User: Which surface of the target does this minibinder cover? The target is a secretion system C-terminal sorting domain-containing protein from Robiginitalea.

Target sequence: MKQIYLLLFFMGTFGLAAQQTDAVAGSGEARIRLHPNPATANVVYIESDSAAPKTVRVYDLFGKVVLERRLSGDALAIDLLVPGVYMVRVEQKGRYATKKLVVR

Starting binder: SREALKRRLLAILRPLMERSFLRSVARDRNAEEEERRRRAEEDEEENEEALIALAGDPEVQKEFDKFIDVLEDVIDDVLDLLQ

Predicted structure:
């Protein structure tokens, strides 16, 4: 009988402890800035709030990854990209962000 | 109409984007990525079960929804150029 009270006590305590921490639950979203956009030169900069390395993938409209780089700094060379509209996905420290990139 | 064309483009492009996006997520989640990624790129085409499992992950679905929001903006830019 006393062990049943301990189980109910744990369940009640667990419920109270868990109710308020909406701790980043839905999103590993990275805060990044991509500039210049439109890009008219062979380099764009991907700035974030962290100095950690970034994994960058650039997609064309059909989902093909046309550029993939791991950056320790902010500069992404885009000399291989023809003029067009692209999607850039950045991963940093398990967080992600996606930005549109216009190359002119 | 512009909205009808946008919906048709999205219907065509969304499945293509989803597959590519899920591969990217899978590669990023691999803790031994630098070595195993080189080998896994050769085998990734055969790992459909892992992609299906990722498609069911709610956090991946939330990120994909935001990814698709960007695709919608891209489609708008493409449609503006066609004027």
């Amino acid at each position: 009988m006393k062990q049943i009270y301990l189980l109910l006590f744990f369940m009640g305590t667990f419920g109270l402890a868990a109710q308020q921490t909406d701790a980043v639950a839905g999103s590993g979203e990275a805060r990044i800035r991509l500039h210049p956009n439109p890009a008219t030169a062979n380099v764009v900069y991907i700035e974030s709030d962290s100095a950690a390395p970034k994994t960058v993938r650039v997609y064309d409209l059909f989902g093909k990854v046309v550029l993939e780089r791991r950056l320790s700094g902010d500069a992404l060379a885009i000399d291989l990209l023809v003029p067009g509209v692209y999607m850039v996905r950045v991963e940093q420290k398990g967080r992600y962000a996606t930005k549109k990139l216009v190359v002119r | 109409s512009r909205e009808a064309l946008k919906r048709r483009l999205l219907a065509i492009l969304r499945p293509l984007m989803e597959r590519s996006f899920l591969r990217s997520v899978a590669r990023d989640r691999n803790a031994e990525e630098e070595e195993r990624r080189r080998r896994a790129e050769e085998d990734e085409e055969e790992n459909e079960e892992a992609l299906i499992a990722l498609a069911g992950d709610p956090e991946v679905q939330k990120e994909f929804d935001k990814f698709i929001d960007v695709l919608e903006d891209v489609i708008d830019d493409v449609l503006d150029l066609l004027q």

Expert: Helices 1 and 3 of the binder lie across the target's strands around Y59, M87 and T98, and the loop from L61 to G63. All structures and outcomes here come from computation, not from experimental measurement.

User: Do the binder changes A50V and D77T give stronger predicted binding than the starting baseline?

Expert: Yes, stronger binding is predicted, and this mutant becomes the baseline. T77 trades a salt bridge to target K100 for a hydrogen bond and rests against target V85, as binder V78 now does. Threonine's methyl group may suit that nonpolar edge. Position 50 has no consistent contact, though its contribution cannot be separated.

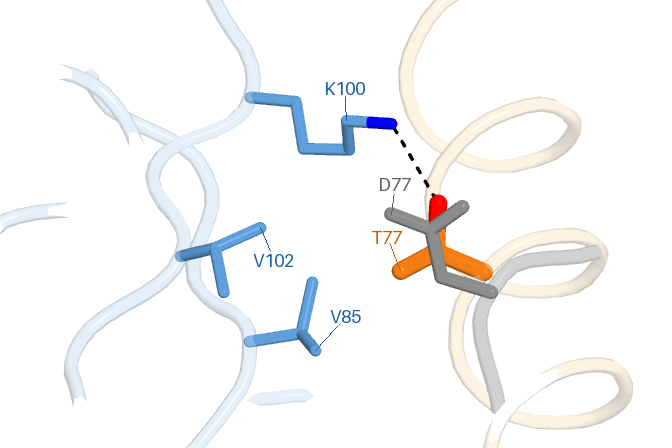
D77T beside target V85, K100 and V102, with the old side chain gray, the new one orange and target residues blue. In every panel, a dashed line is a polar contact in that particular model; the text goes by what most predictions agree on, which may be fewer bonds.

User: Do M17Q and F21L improve the fit to the target?

Expert: No, predicted binding is far worse, with no reliable placement of the binder. M17 nestles among target L61, G63 and M87, where a polar amide is probably unwelcome. F21 lies against target R89, and either change could contribute.

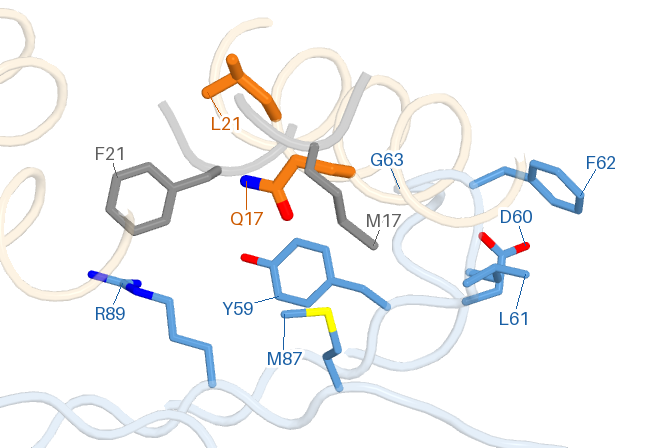
M17Q and F21L overlaid on the baseline pose, near target Y59, L61, G63, M87 and R89.

User: I'm thinking about F21L with R27W. Worth it?

Expert: Probably, yes. A gain in binding is predicted, and both changes enter the baseline. L21 keeps the contact with target R89, which points to M17Q as the earlier problem. W27 only grazes target R57 and gives up the salt bridge to target E68, but removing a positive charge beside R57 may help.

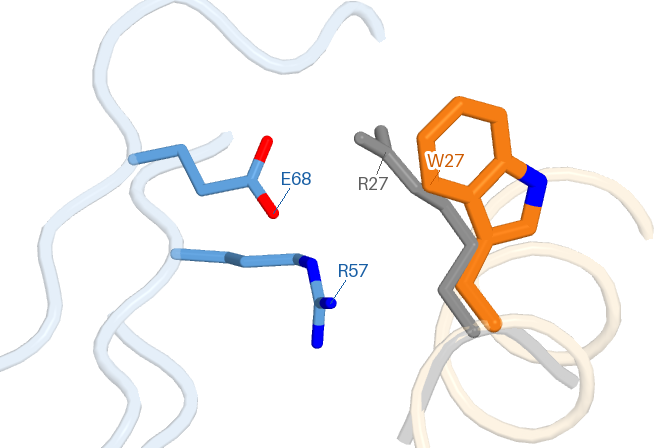
R27W beside target R57 and E68.

User: Are L16I and D28N expected to bind more strongly than the baseline?

Expert: No, predicted binding weakens. D28 forms salt bridges with target R57 and R89, whereas neutral N28 keeps only a hydrogen bond to R57. That likely outweighs any relief from repulsion by target E91. I16 remains peripheral, while binder L13 loses touch with target F62.

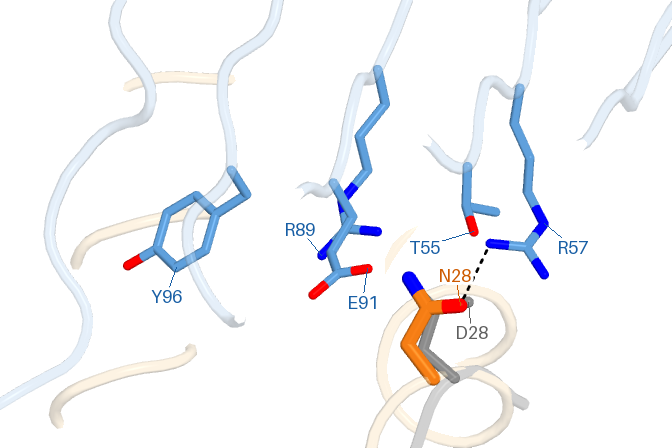
D28N among target T55, R57, R89, E91 and Y96.

User: Do M17L and V70T make a better match to the target?

Expert: No, modelled binding drops sharply and the pose becomes uncertain. Leucine is nonpolar but branched, and may not fit where flexible M17 does. T70 brings a hydroxyl to where valine meets target M87, T98, K99 and K100. Either could be responsible.

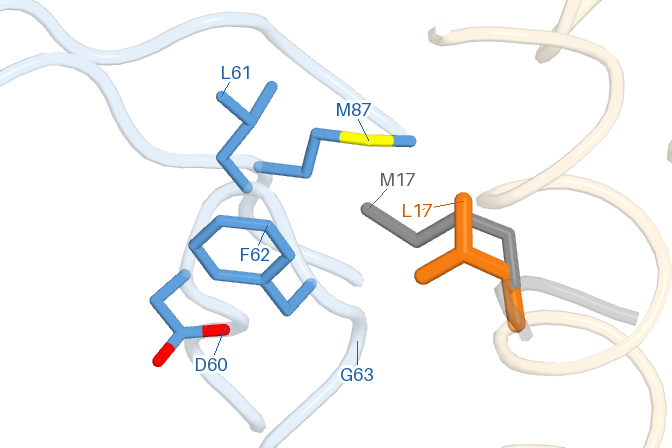
M17L overlaid on the baseline pose, near target D60 to G63 and M87.

User: Would F67K with D73P be worthwhile?

Expert: Probably not; binding is predicted to fall steeply, with no dependable pose. F67 covers target Y59, M87 and T98, so lysine would put a charge on a largely nonpolar patch. Proline removes D73's salt bridge to target K100 and may also kink helix 3.

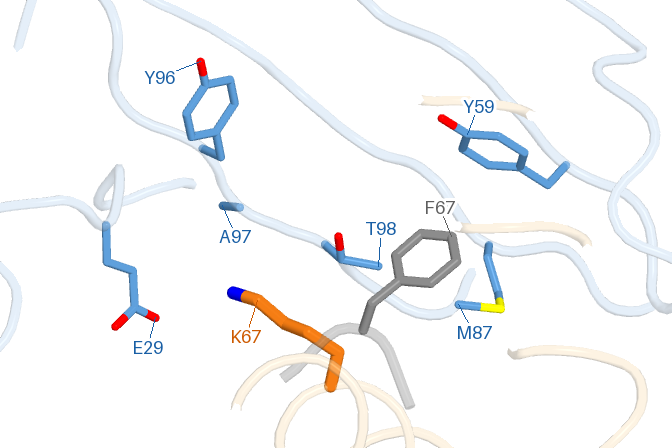
F67K overlaid on the baseline pose, near target E29, Y59, M87, Y96 and T98.

User: Do E63H and V74W strengthen predicted binding over the baseline?

Expert: No, it weakens greatly, and no convincing complex emerges. Histidine cannot reproduce E63's salt bridge to target R89. Tryptophan may also be too bulky for the space V74 fills against target V85 and K100.

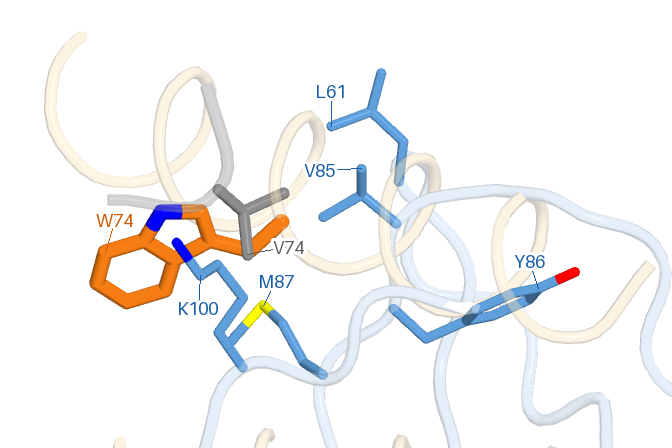
V74W overlaid on the baseline pose, near target L61, V85, Y86, M87 and K100.

User: Do F67S and L71A improve complementarity?

Expert: No, computed binding is much worse, and the binder's position is unresolved. F67 and L71 sit one helical turn apart, both against target M87. Shrinking them together probably hollows out the nonpolar center of the interface.

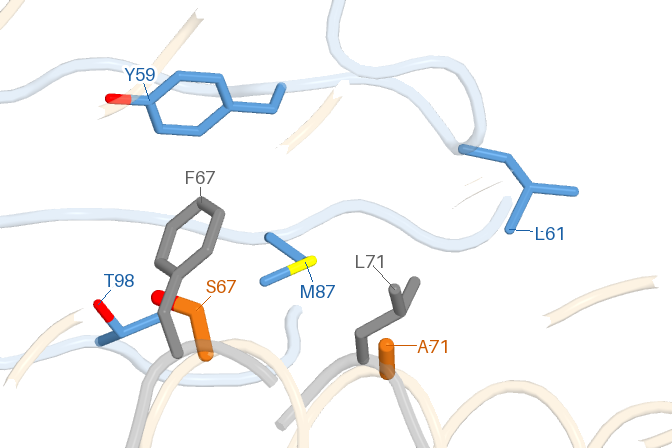
F67S and L71A overlaid on the baseline pose, near target Y59, L61, M87 and T98.

User: I'm considering F67L with V70D. Is that worth trying?

Expert: Probably not; a large loss of binding is predicted, without a trustworthy pose. Leucine lacks F67's broad ring. Aspartate at 70 would be near target K100, but also against target M87, where burying a charge is likely costly.

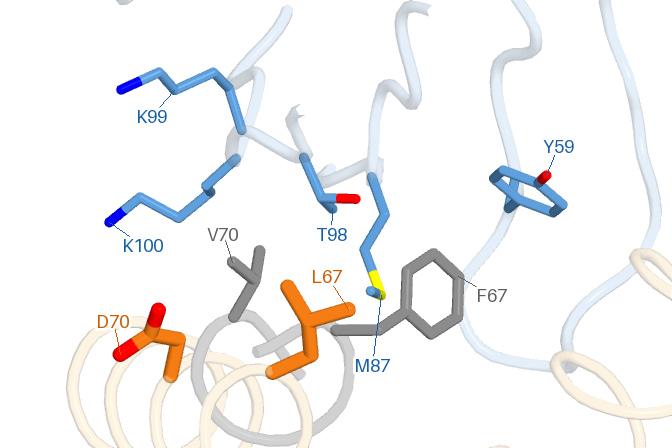
F67L and V70D overlaid on the baseline pose, near target Y59, M87, T98, K99 and K100.

User: Should L16F and E63D give tighter predicted binding than the baseline?

Expert: No, weaker binding is expected. D63 still touches target Y96 but loses the salt bridge to target R89, plausibly because it is shorter. Binder D28 loses its bridge to R89 too, and new hydrogen bonds from binder S24 and D28 apparently do not compensate. F16, like leucine, just brushes target F62.

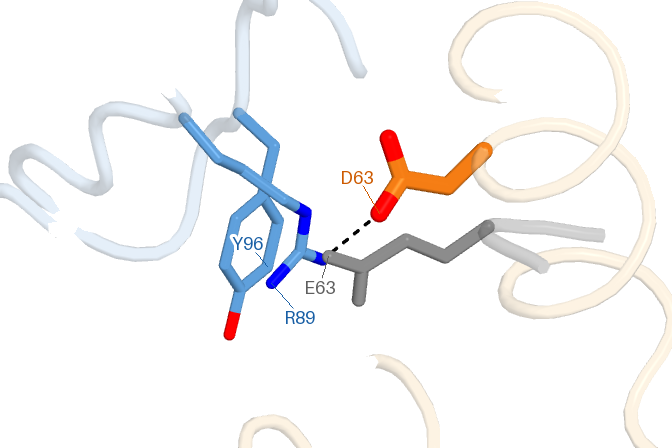
E63D beside target R89 and Y96.

User: Is the interface a better fit with L13W and F67A?

Expert: No, predicted binding worsens greatly and the binder shifts. W13 keeps leucine's contacts with target L61 and F62, but A67 reaches only target T98, leaving Y59 and M87. Binder M17 and L21 now meet Y59, and M17 leaves L61. The missing ring is the likelier cause, though it is not isolated.

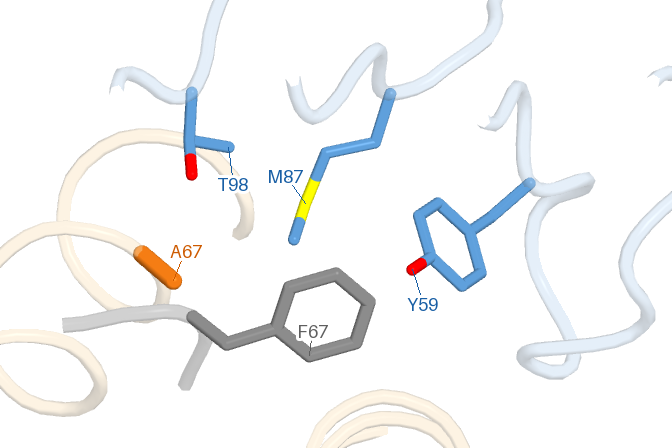
F67A beside target Y59, M87 and T98.

User: How about D28I with T77H? Worth making?

Expert: Probably not; predicted binding falls a long way, and no pose is credible. Isoleucine cannot pair with target R57 and R89 as D28 does. Histidine may also fit poorly where compact T77 meets target V85 and K100.

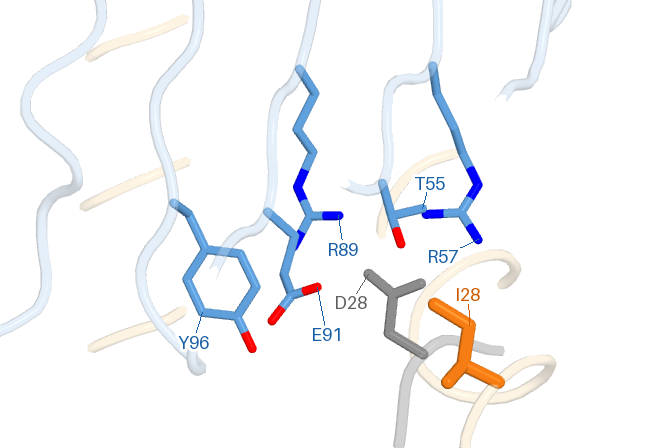
D28I overlaid on the baseline pose, among target T55, R57, R89, E91 and Y96.

User: Do W27K and L71A bring stronger modelled binding than the baseline?

Expert: No, modelled binding declines. K27 restores a salt bridge to target E68, but also returns positive charge near target R57. A71 still touches target M87, yet binder V70 loses that residue and binder M17 loses target L61 and G63. Looser nonpolar packing may outweigh the recovered bridge.

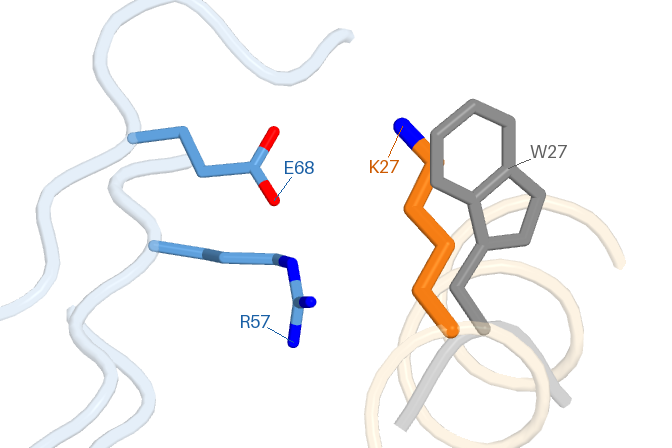
W27K beside target R57 and E68.

User: Do K66D and L81M complement the target better?

Expert: No, predicted binding is about the same, so the baseline stays. D66 turns a salt bridge with target E29 into a like-charge encounter, but leans on target Y96 and hydrogen bonds to it. M81 meets target V85 more fully than leucine does. The gains and losses may cancel.

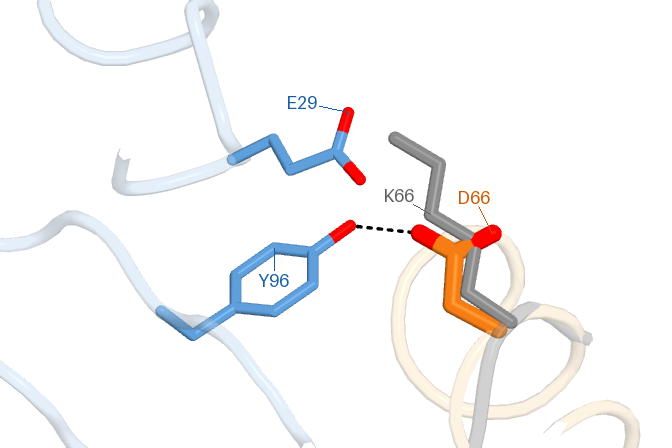
K66D near target E29 and Y96, with the old binder overlaid on the new pose.

User: Is L13S with V25L worth a try?

Expert: Probably not; binding is expected to fall. Serine replaces L13's nonpolar contact with target L61 and F62 with a hydrogen bond to the L61 backbone. L25 reaches target Y96, but the binder shifts and D28 loses its bridge to target R89. Leucine may help anchor the binder on this loop.

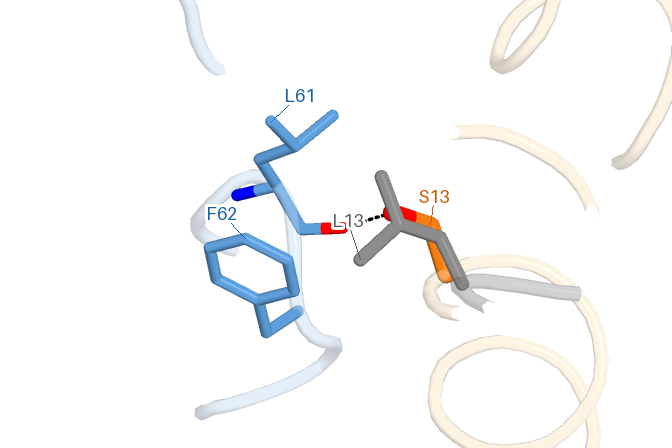
L13S near target L61 and F62, with the old binder overlaid on the new pose.

User: Are E34G and D65R predicted to bind more tightly than the baseline?

Expert: Yes, tighter binding is predicted, and this becomes the baseline. Loop position 34 has no lasting target contact before or after, and R65 gains only a glancing one with target A18. The pose shifts, bringing binder K62 against target V24 and binder V74 against target M87. The changed residues' own contacts do not explain the gain.

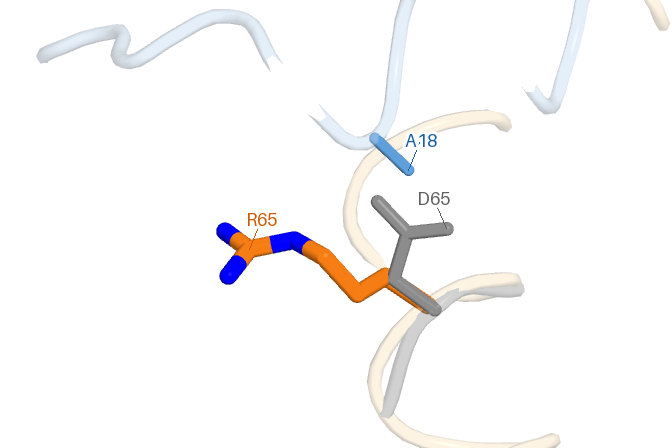
D65R near target A18, with the old binder overlaid on the new pose.

User: Do E18L and L71M improve the match at the interface?

Expert: No, computed binding is essentially unchanged, and neither is kept. L18 touches target L7 and M11 where glutamate touches target F10. M71 preserves the contact with target M87, while binder L16 loses target F62 and binder V74 loses M87.

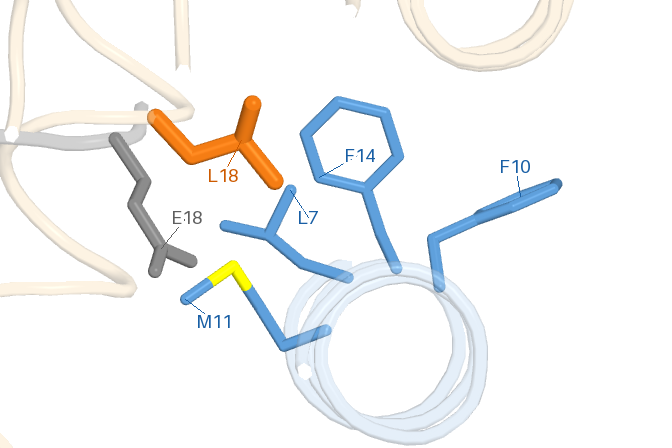
E18L beside target L7, F10, M11 and F14.

User: Which design comes out best, and what does this target want?

Expert: The best carries F21L, R27W, E34G, A50V, D65R and D77T. It is predicted to bind far better than the start, with a confidently modelled interface.

Final binder: SREALKRRLLAILRPLMERSLLRSVAWDRNAEEGERRRRAEEDEEENEEVLIALAGDPEVQKEFRKFIDVLEDVIDTVLDLLQ

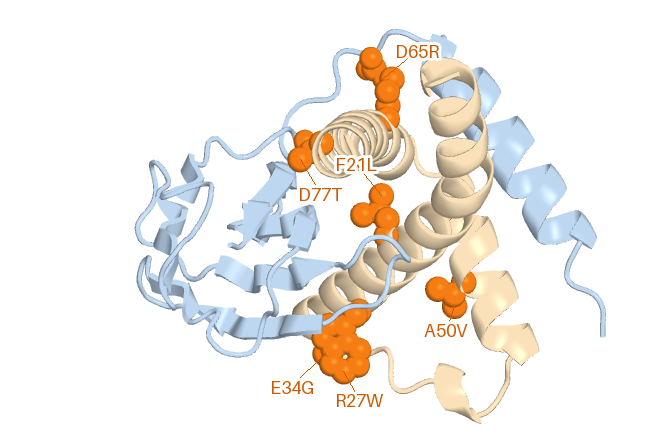
The final complex, with the target pale blue, the binder pale orange and side chains that differ from the start as orange spheres.

Expert: Since the changes come in pairs, preferences at single positions are inferences. The predictions favor a nonpolar center around target M87, with binder M17, aromatic F67, compact V70 and V74, and leucine or methionine at 71. Every mutant that replaces M17, F67, V70 or V74 fares far worse. Binder L13 covers target L61 and F62, and T77 suits the edge at target V85 and K100. In the final model, binder L22, I52, A55 and F64 also meet the target's helical F9, F10 and F14.

Around that center, the predictions favor binder D28 facing target R57 and R89, the reach of binder E63 toward R89, and an uncharged residue at binder position 27. They argue against polar groups, cavities or extra bulk in the center, proline within helix 3, and giving up the salt bridges to those target arginines.